Stepwise mutation of a nanobody against a DUF2087 domain-containing protein

The target is a DUF2087 domain-containing protein from Actinomycetota, possibly represented here by a single domain.

Target sequence: MDGLRGFVSDGRLLRLPARQSKRRVVLAHLALSFEPGRRFPEKEVDVVLRAWCAGGETDHVAVRRHLVDEGLLSRADGVYWRSGGWVDVLG

Starting nanobody (VHH), numbered sequentially like the target rather than by an antibody scheme: EVQLVESGGGQVETGGSLRLSCQASGSISYLHAMAWFRQRPGKEREFVATILRDGNDITYGSSVKGRFTISRDNAKSTVYLQMNSLKPEDTAVYYCYAQRGPSKSWGQGTQVTVSS

Structure prediction before any mutation:
Amino acid sequence: MDGLRGFVSDGRLLRLPARQSKRRVVLAHLALSFEPGRRFPEKEVDVVLRAWCAGGETDHVAVRRHLVDEGLLSRADGVYWRSGGWVDVLG
Amino acid sequence: EVQLVESGGGQVETGGSLRLSCQASGSISYLHAMAWFRQRPGKEREFVATILRDGNDITYGSSVKGRFTISRDNAKSTVYLQMNSLKPEDTAVYYCYAQRGPSKSWGQGTQVTVSS
């Protein structure tokens, strides 16, 4: 909860922390928008993240990249899912 | 939470127009985004259009850009999709979507069929 102060307010991402440990906490919070066990086409991921990023300092494409780089989402062939859940990755 | 009901689907000839409506069960003025998605037969659900809370941040899928227009009326708690120059490839079930933070809601869908 306190790790979000200054970065998330009212369902909006104001900015990402520069420090990786704080940034991961914020990104983990955003990842809650993606239900485990479900597949998300990239454009659906972008709808979710554009809503989070609107009016803030961070572009949604950067957030999407960070979510993958931090291991919170996995991707293959334009399809995303929550990491650690079992999904069909044959795509 | 917010419930969404789509209407306005039906059958139309190629080149025709339809207007879809999505009625929300409560105020939409504080939802962060509303959007339309569609699912064509045998295909994955795909993005059509989104409109963010400020009403001027609008994005379209590449296959519908220039033909479809999303709009919202906060007083009526309704989002619209005006579909012009319809093609058989637009045949799909169209779903309304709403988002506030991590919370997401989907409508049940309305069928659009575009005949040759």

All structures and binding effects described here are computational predictions, not measurements.

Step 1 introduces D57W in CDR2, and the predicted effect is negative relative to the starting design, which serves as the first reference. The aspartate has no stable contact with the target, whereas the tryptophan rests against target R50. Elsewhere, binder H32 gains a hydrogen bond and binder D54 a salt bridge, both with target R12, and binder T50 meets target V47. These added contacts do not explain the decline. D57 is retained.

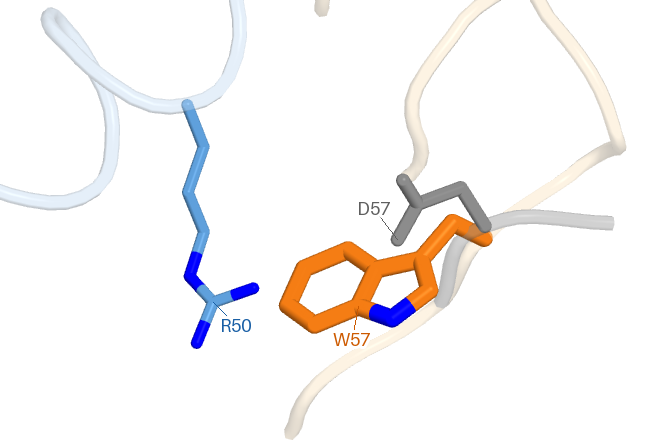
D57W beside target R50, with the old side chain in gray, the new one in orange and target residues in blue. Each close-up shows one of several predicted models, with close polar atoms joined by dashes; only those that persist from model to model count as bonds in the text.

Step 2, Y97P at the base of CDR3, has a strongly negative predicted effect. The tyrosine lies against target V47, but with proline the nanobody cannot be placed on the target with confidence, so no new contacts can be assigned. Proline removes the aromatic ring and the backbone NH, and may distort the strand leading into the loop. The reference is unchanged.

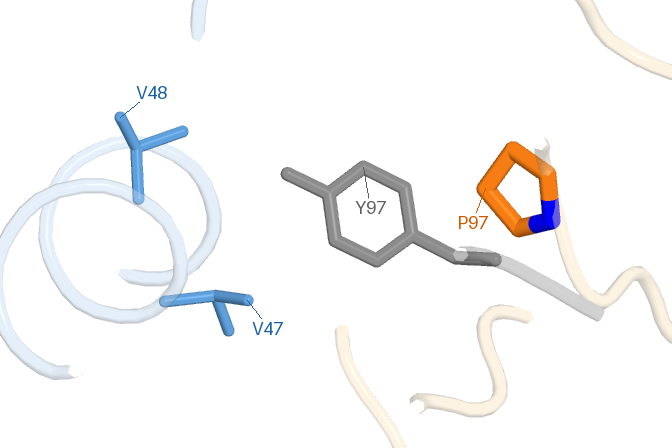
Y97P superimposed on the pose of the reference, with target V47 and V48.

Step 3 makes the CDR1 mutation H32N. Its predicted effect is positive, and the variant becomes the reference. The histidine hydrogen-bonds to the backbone of target D10 and sits against target G11 and R12. Asparagine preserves the hydrogen bond and the G11 contact, while exchanging R12 for target A51. A compact amide probably fits more easily than a ring between this target loop and the helix bearing A51.

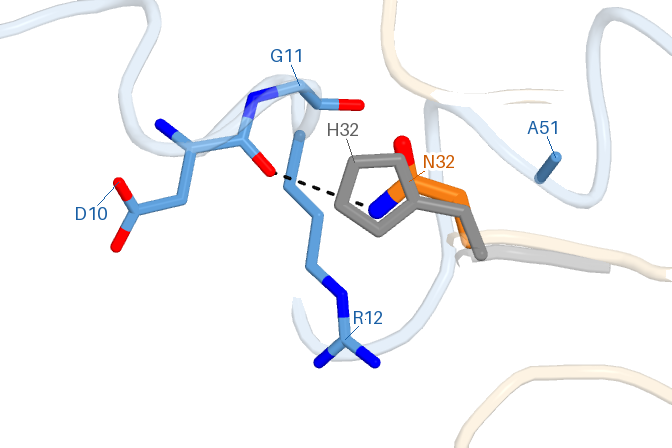
H32N with target D10, G11, R12 and A51.

For step 4, T59Y in CDR2, the predicted effect is positive. The threonine only grazes target R50, whereas the longer tyrosine lies against it and forms a hydrogen bond with it. Binder A33 also comes into contact with target A51. Aromatic rings pair well with the long chain and flat guanidinium group of arginine, which may account for the gain. T59Y joins H32N in the reference.

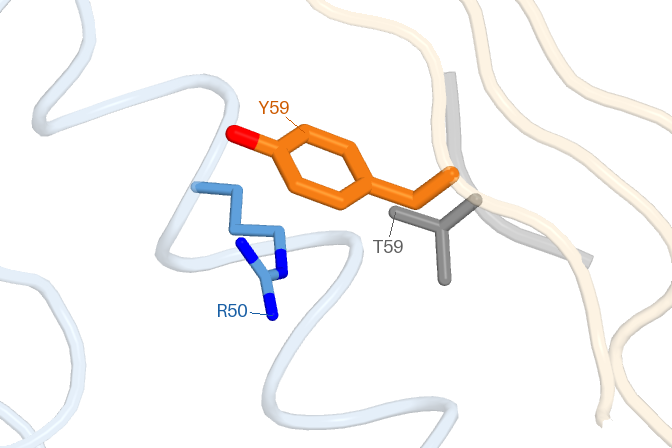
T59Y with target R50.

Step 5 tests Y97N in CDR3, with a negative predicted effect. Asparagine gives up the tyrosine's contact with target V47 and finds no lasting replacement. Binder N32 and A33 also lose target A51, and binder L52 loses target R50. Taken with the proline result, this suggests that the position needs a large side chain able to cover the nonpolar valine. Y97 stays.

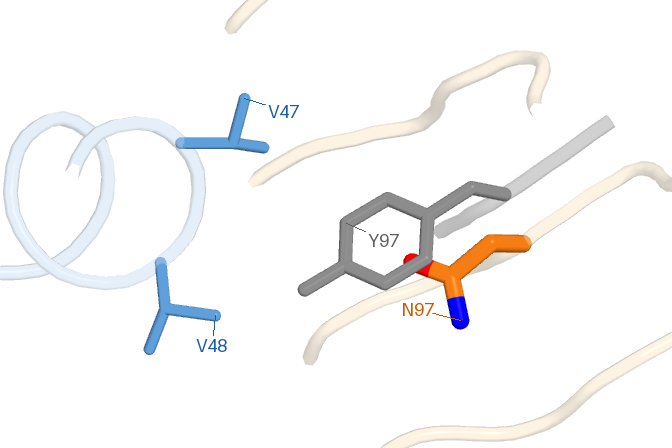
Y97N with target V47 and V48.

In step 6, P102L in CDR3 gives a positive predicted effect. The proline contacts target L32 and W52; leucine keeps both and extends to target H29 and S33. A longer hydrophobic side chain appears to fill this largely nonpolar patch between helices more completely, at the cost of the packing between binder R53 and target R12. The reference now carries H32N, T59Y and P102L.

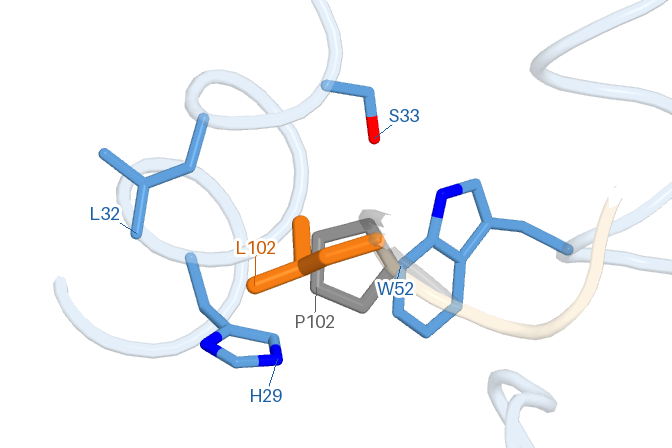
P102L with target H29, L32, S33 and W52.

Step 7 is R53Y in CDR2, and the predicted effect is neutral. The arginine forms a salt bridge with target D10 but also lies near the positive charge of target R12. Tyrosine removes both the attraction and the repulsion, and settles against target R12, A54 and G55. A backbone hydrogen bond also appears between binder G101 and target G11. Gains and losses seem to cancel, and the mutation is not adopted.

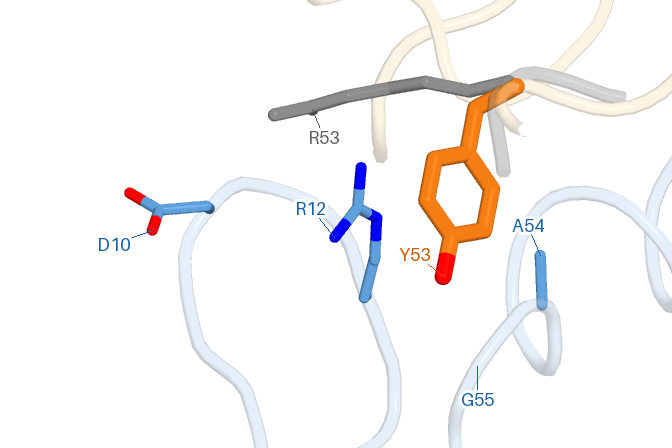
R53Y with target D10, R12, A54 and G55.

At step 8, G101D in CDR3 has no appreciable predicted effect. The glycine makes only glancing contact with target G11, S33 and W52, while aspartate presses against G11. Binder L52 picks up target A51 as binder N32 and A33 lose it, and binder Y59 loses its hydrogen bond to target R50. The interface appears to accommodate the aspartate without benefiting from it, so G101 remains.

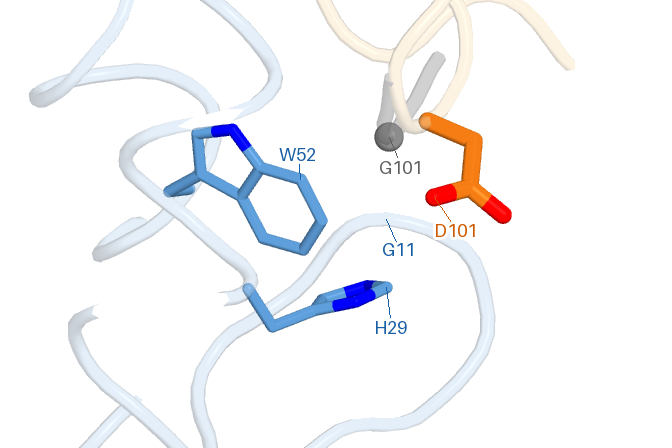
G101D with target G11, H29 and W52.

Step 9 places alanine at the same position, G101A, and the predicted effect is again neutral. Like glycine, alanine just brushes target G11, S33 and W52. Target A51 gains binder L52 as a neighbor and loses binder N32, A33 and Q99. The methyl group adds little contact of its own, and the rearrangement around A51 is apparently tolerated. The reference stands.

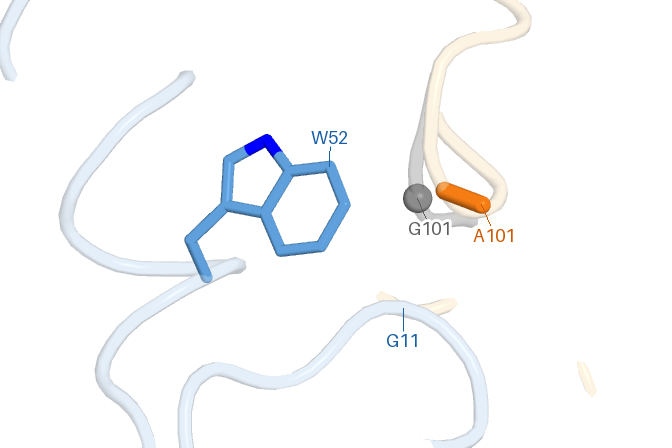
G101A with target G11 and W52.

Step 10, R53K in CDR2, yields a negligible predicted effect. Lysine loses the salt bridge to target D10 yet remains close to the like charge of target R12. Since neither lysine nor tyrosine shifts the outcome, that salt bridge probably contributes little overall. R53 is kept.

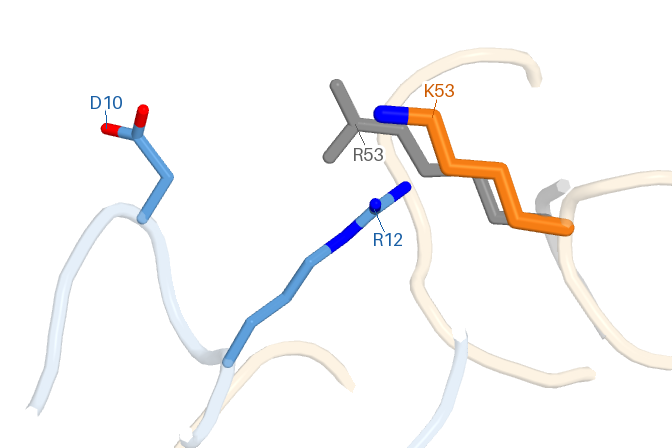
R53K with target D10 and R12.

Step 11 reverses a CDR3 charge with K104E. The predicted effect is strongly negative. The lysine hydrogen-bonds to the backbone of target S33 and forms a salt bridge with target E35; glutamate does neither, pairing with target R38 instead. Binder Q99 loses both its hydrogen bond and its packing with target V48, and binder A33 loses target A51, although binder N32 gains a hydrogen bond to the backbone of target G11. The new salt bridge is evidently a poor substitute for the lysine's interactions, and the variant is dropped.

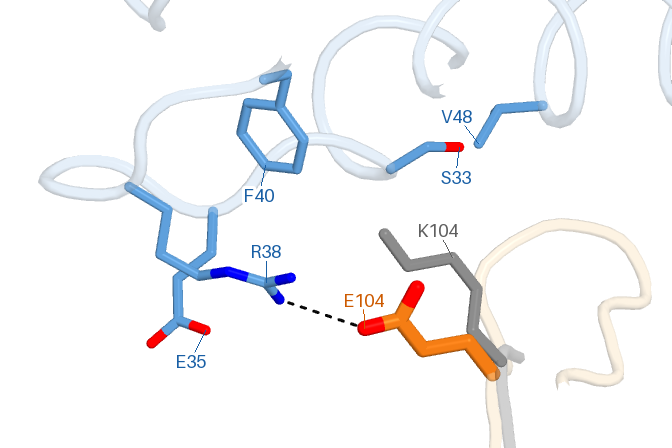
K104E with target S33, E35, R38, F40 and V48.

With K104P in step 12, the predicted effect is also strongly negative. Proline offers neither a charge nor a hydrogen-bond donor, and only skims target S33. Binder N32 again bonds to the G11 backbone, but binder Q99 loses its hydrogen bond to target V48, and the packing of binder R100 with target D10 and of binder L102 with target S33 disappears. Losing the lysine may loosen much of CDR3, and proline could add backbone strain. The reference keeps K104.

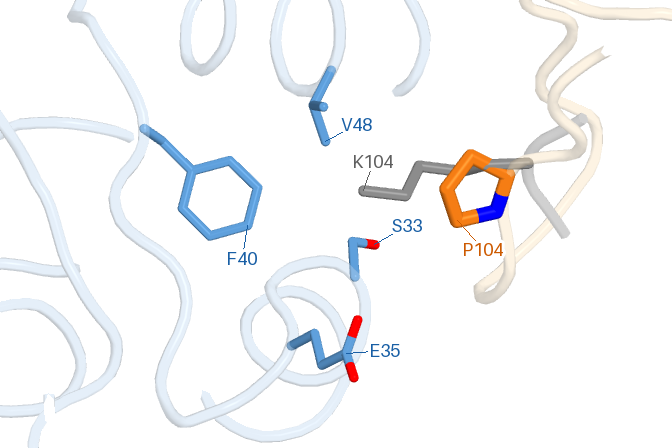
K104P with target S33, E35, F40 and V48.

Step 13 returns to the CDR3 glycine with G101T, whose predicted effect is strongly negative. Threonine turns glancing contacts with target G11 and W52 into close packing. Binder N32 gains a hydrogen bond to the G11 backbone, and binder T50 and L52 reach target V47 and A51, respectively. However, binder N32 and A33 leave A51, and binder Q99 loses its hydrogen bond to target V48. The same changes at A51 occur with the tolerated aspartate and alanine, so the likelier cause is that threonine's β-branch crowds the loop and displaces Q99. The mutation is discarded.

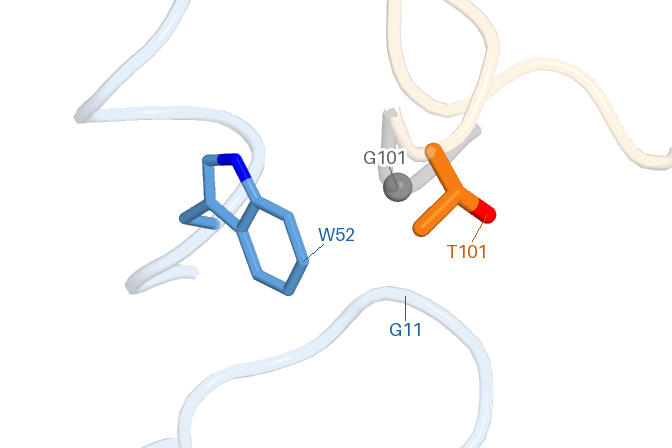
G101T with target G11 and W52.

In step 14, L52E in CDR2 produces a negative predicted effect. Both side chains lie against target R50, and glutamate adds a salt bridge to it, while binder Y59 loses its hydrogen bond to the same arginine. That bond is also lost with G101D at no net cost, so the contacts alone do not explain the result. The salt bridge may fail to repay the cost of stripping water from the carboxylate. L52 remains.

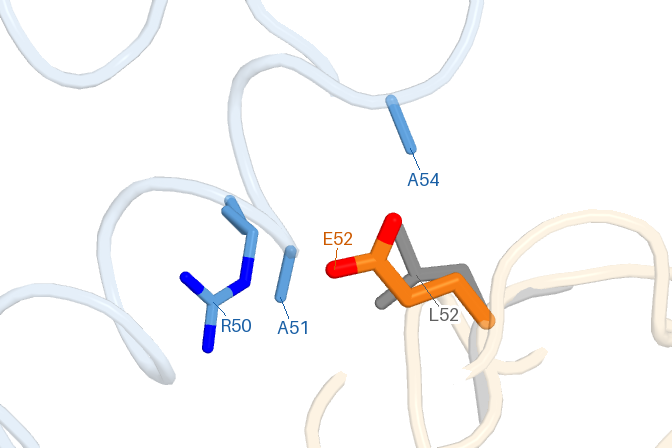
L52E with target R50, A51 and A54.

Step 15 examines Q99L in CDR3, for which the predicted effect is negative. The glutamine hydrogen-bonds to the backbone of target V48 and contacts V48 and A51. Leucine contacts target V47 and V48 but cannot make the hydrogen bond. Around it, binder T50 takes over from binder F37 at target V47, and binder L52 replaces N32 and A33 at target A51. Although this helix face is nonpolar, its backbone seems to need a polar partner. Q99 is retained.

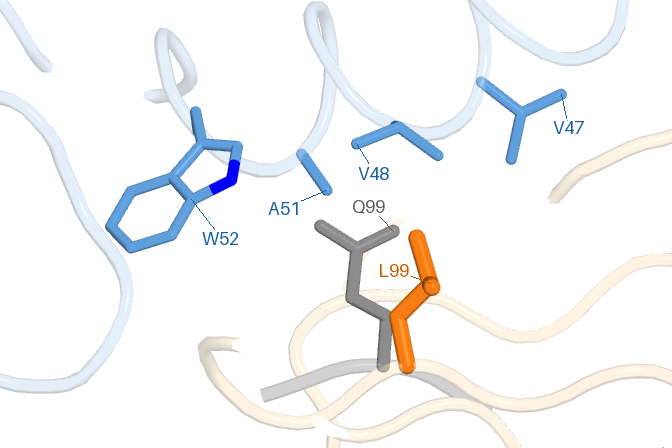
Q99L with target V47, V48, A51 and W52.

Step 16 removes a CDR2 hydroxyl through Y59F, with essentially no predicted effect. Phenylalanine still lies against target R50 but forms no hydrogen bond. The earlier gain over threonine therefore probably comes from the aromatic ring. The reference keeps tyrosine.

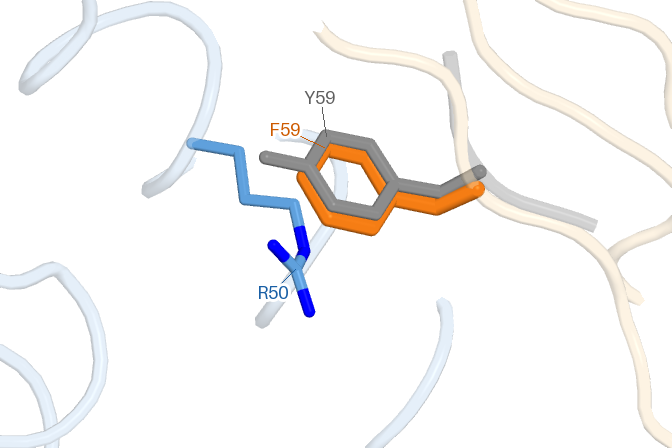
Y59F with target R50.

For step 17, K104Y in CDR3, the predicted effect is strongly negative. Tyrosine makes only marginal contact with target E35, losing both the salt bridge to it and the hydrogen bond to the target S33 backbone. Acidic, cyclic and aromatic replacements all fare poorly, which points to the loss of the lysine's amino group as the shared cause. The mutation is not carried forward.

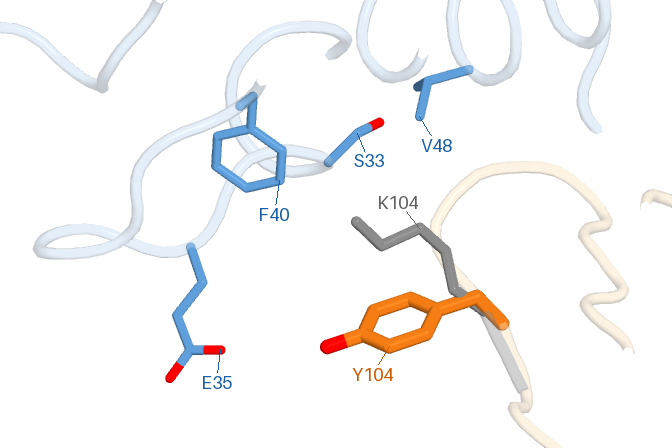
K104Y with target S33, E35, F40 and V48.

The best design overall is the reference established at step 6, combining H32N, T59Y and P102L. Its predicted binding is much better than that of the starting nanobody, and its interface is modelled with confidence.

Final sequence: EVQLVESGGGQVETGGSLRLSCQASGSISYLNAMAWFRQRPGKEREFVATILRDGNDIYYGSSVKGRFTISRDNAKSTVYLQMNSLKPEDTAVYYCYAQRGLSKSWGQGTQVTVSS

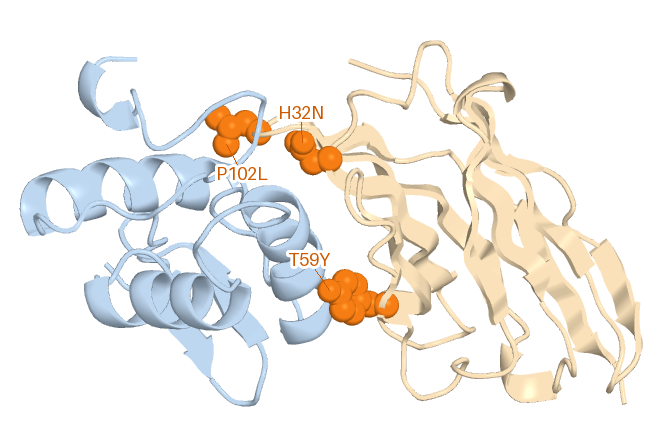
The final complex, with the target in pale blue, the nanobody in pale orange and the side chains that differ from the start as orange spheres.

Taken together, the predictions favor a binder that covers the target's nonpolar helical surfaces and is held in place by specific polar contacts. In CDR3, they favor lysine at 104 for target E35 and the S33 backbone, glutamine at 99 for the V48 backbone, a large aromatic residue at 97 over V47, and a hydrophobic side chain such as leucine at 102 for the patch around L32 and W52. In CDR1, a compact asparagine at 32 suits the backbone of target D10. In CDR2, target R50 is best served by an aromatic ring at 59, with or without a hydroxyl, and by leucine rather than glutamate at 52. Framework F37 and F47 also cover target V47, and binder R45 and R100 pair with target E44 and D10, respectively, although these positions are untested.

Binder position 53 accepts arginine, lysine or tyrosine, and position 101 accepts glycine, alanine or aspartate. The predictions disfavor replacing K104, proline or asparagine at 97, leucine at 99, threonine at 101 and tryptophan at 57. On this target, an added contact or salt bridge does not by itself improve predicted binding, particularly when it costs CDR3 its polar anchors.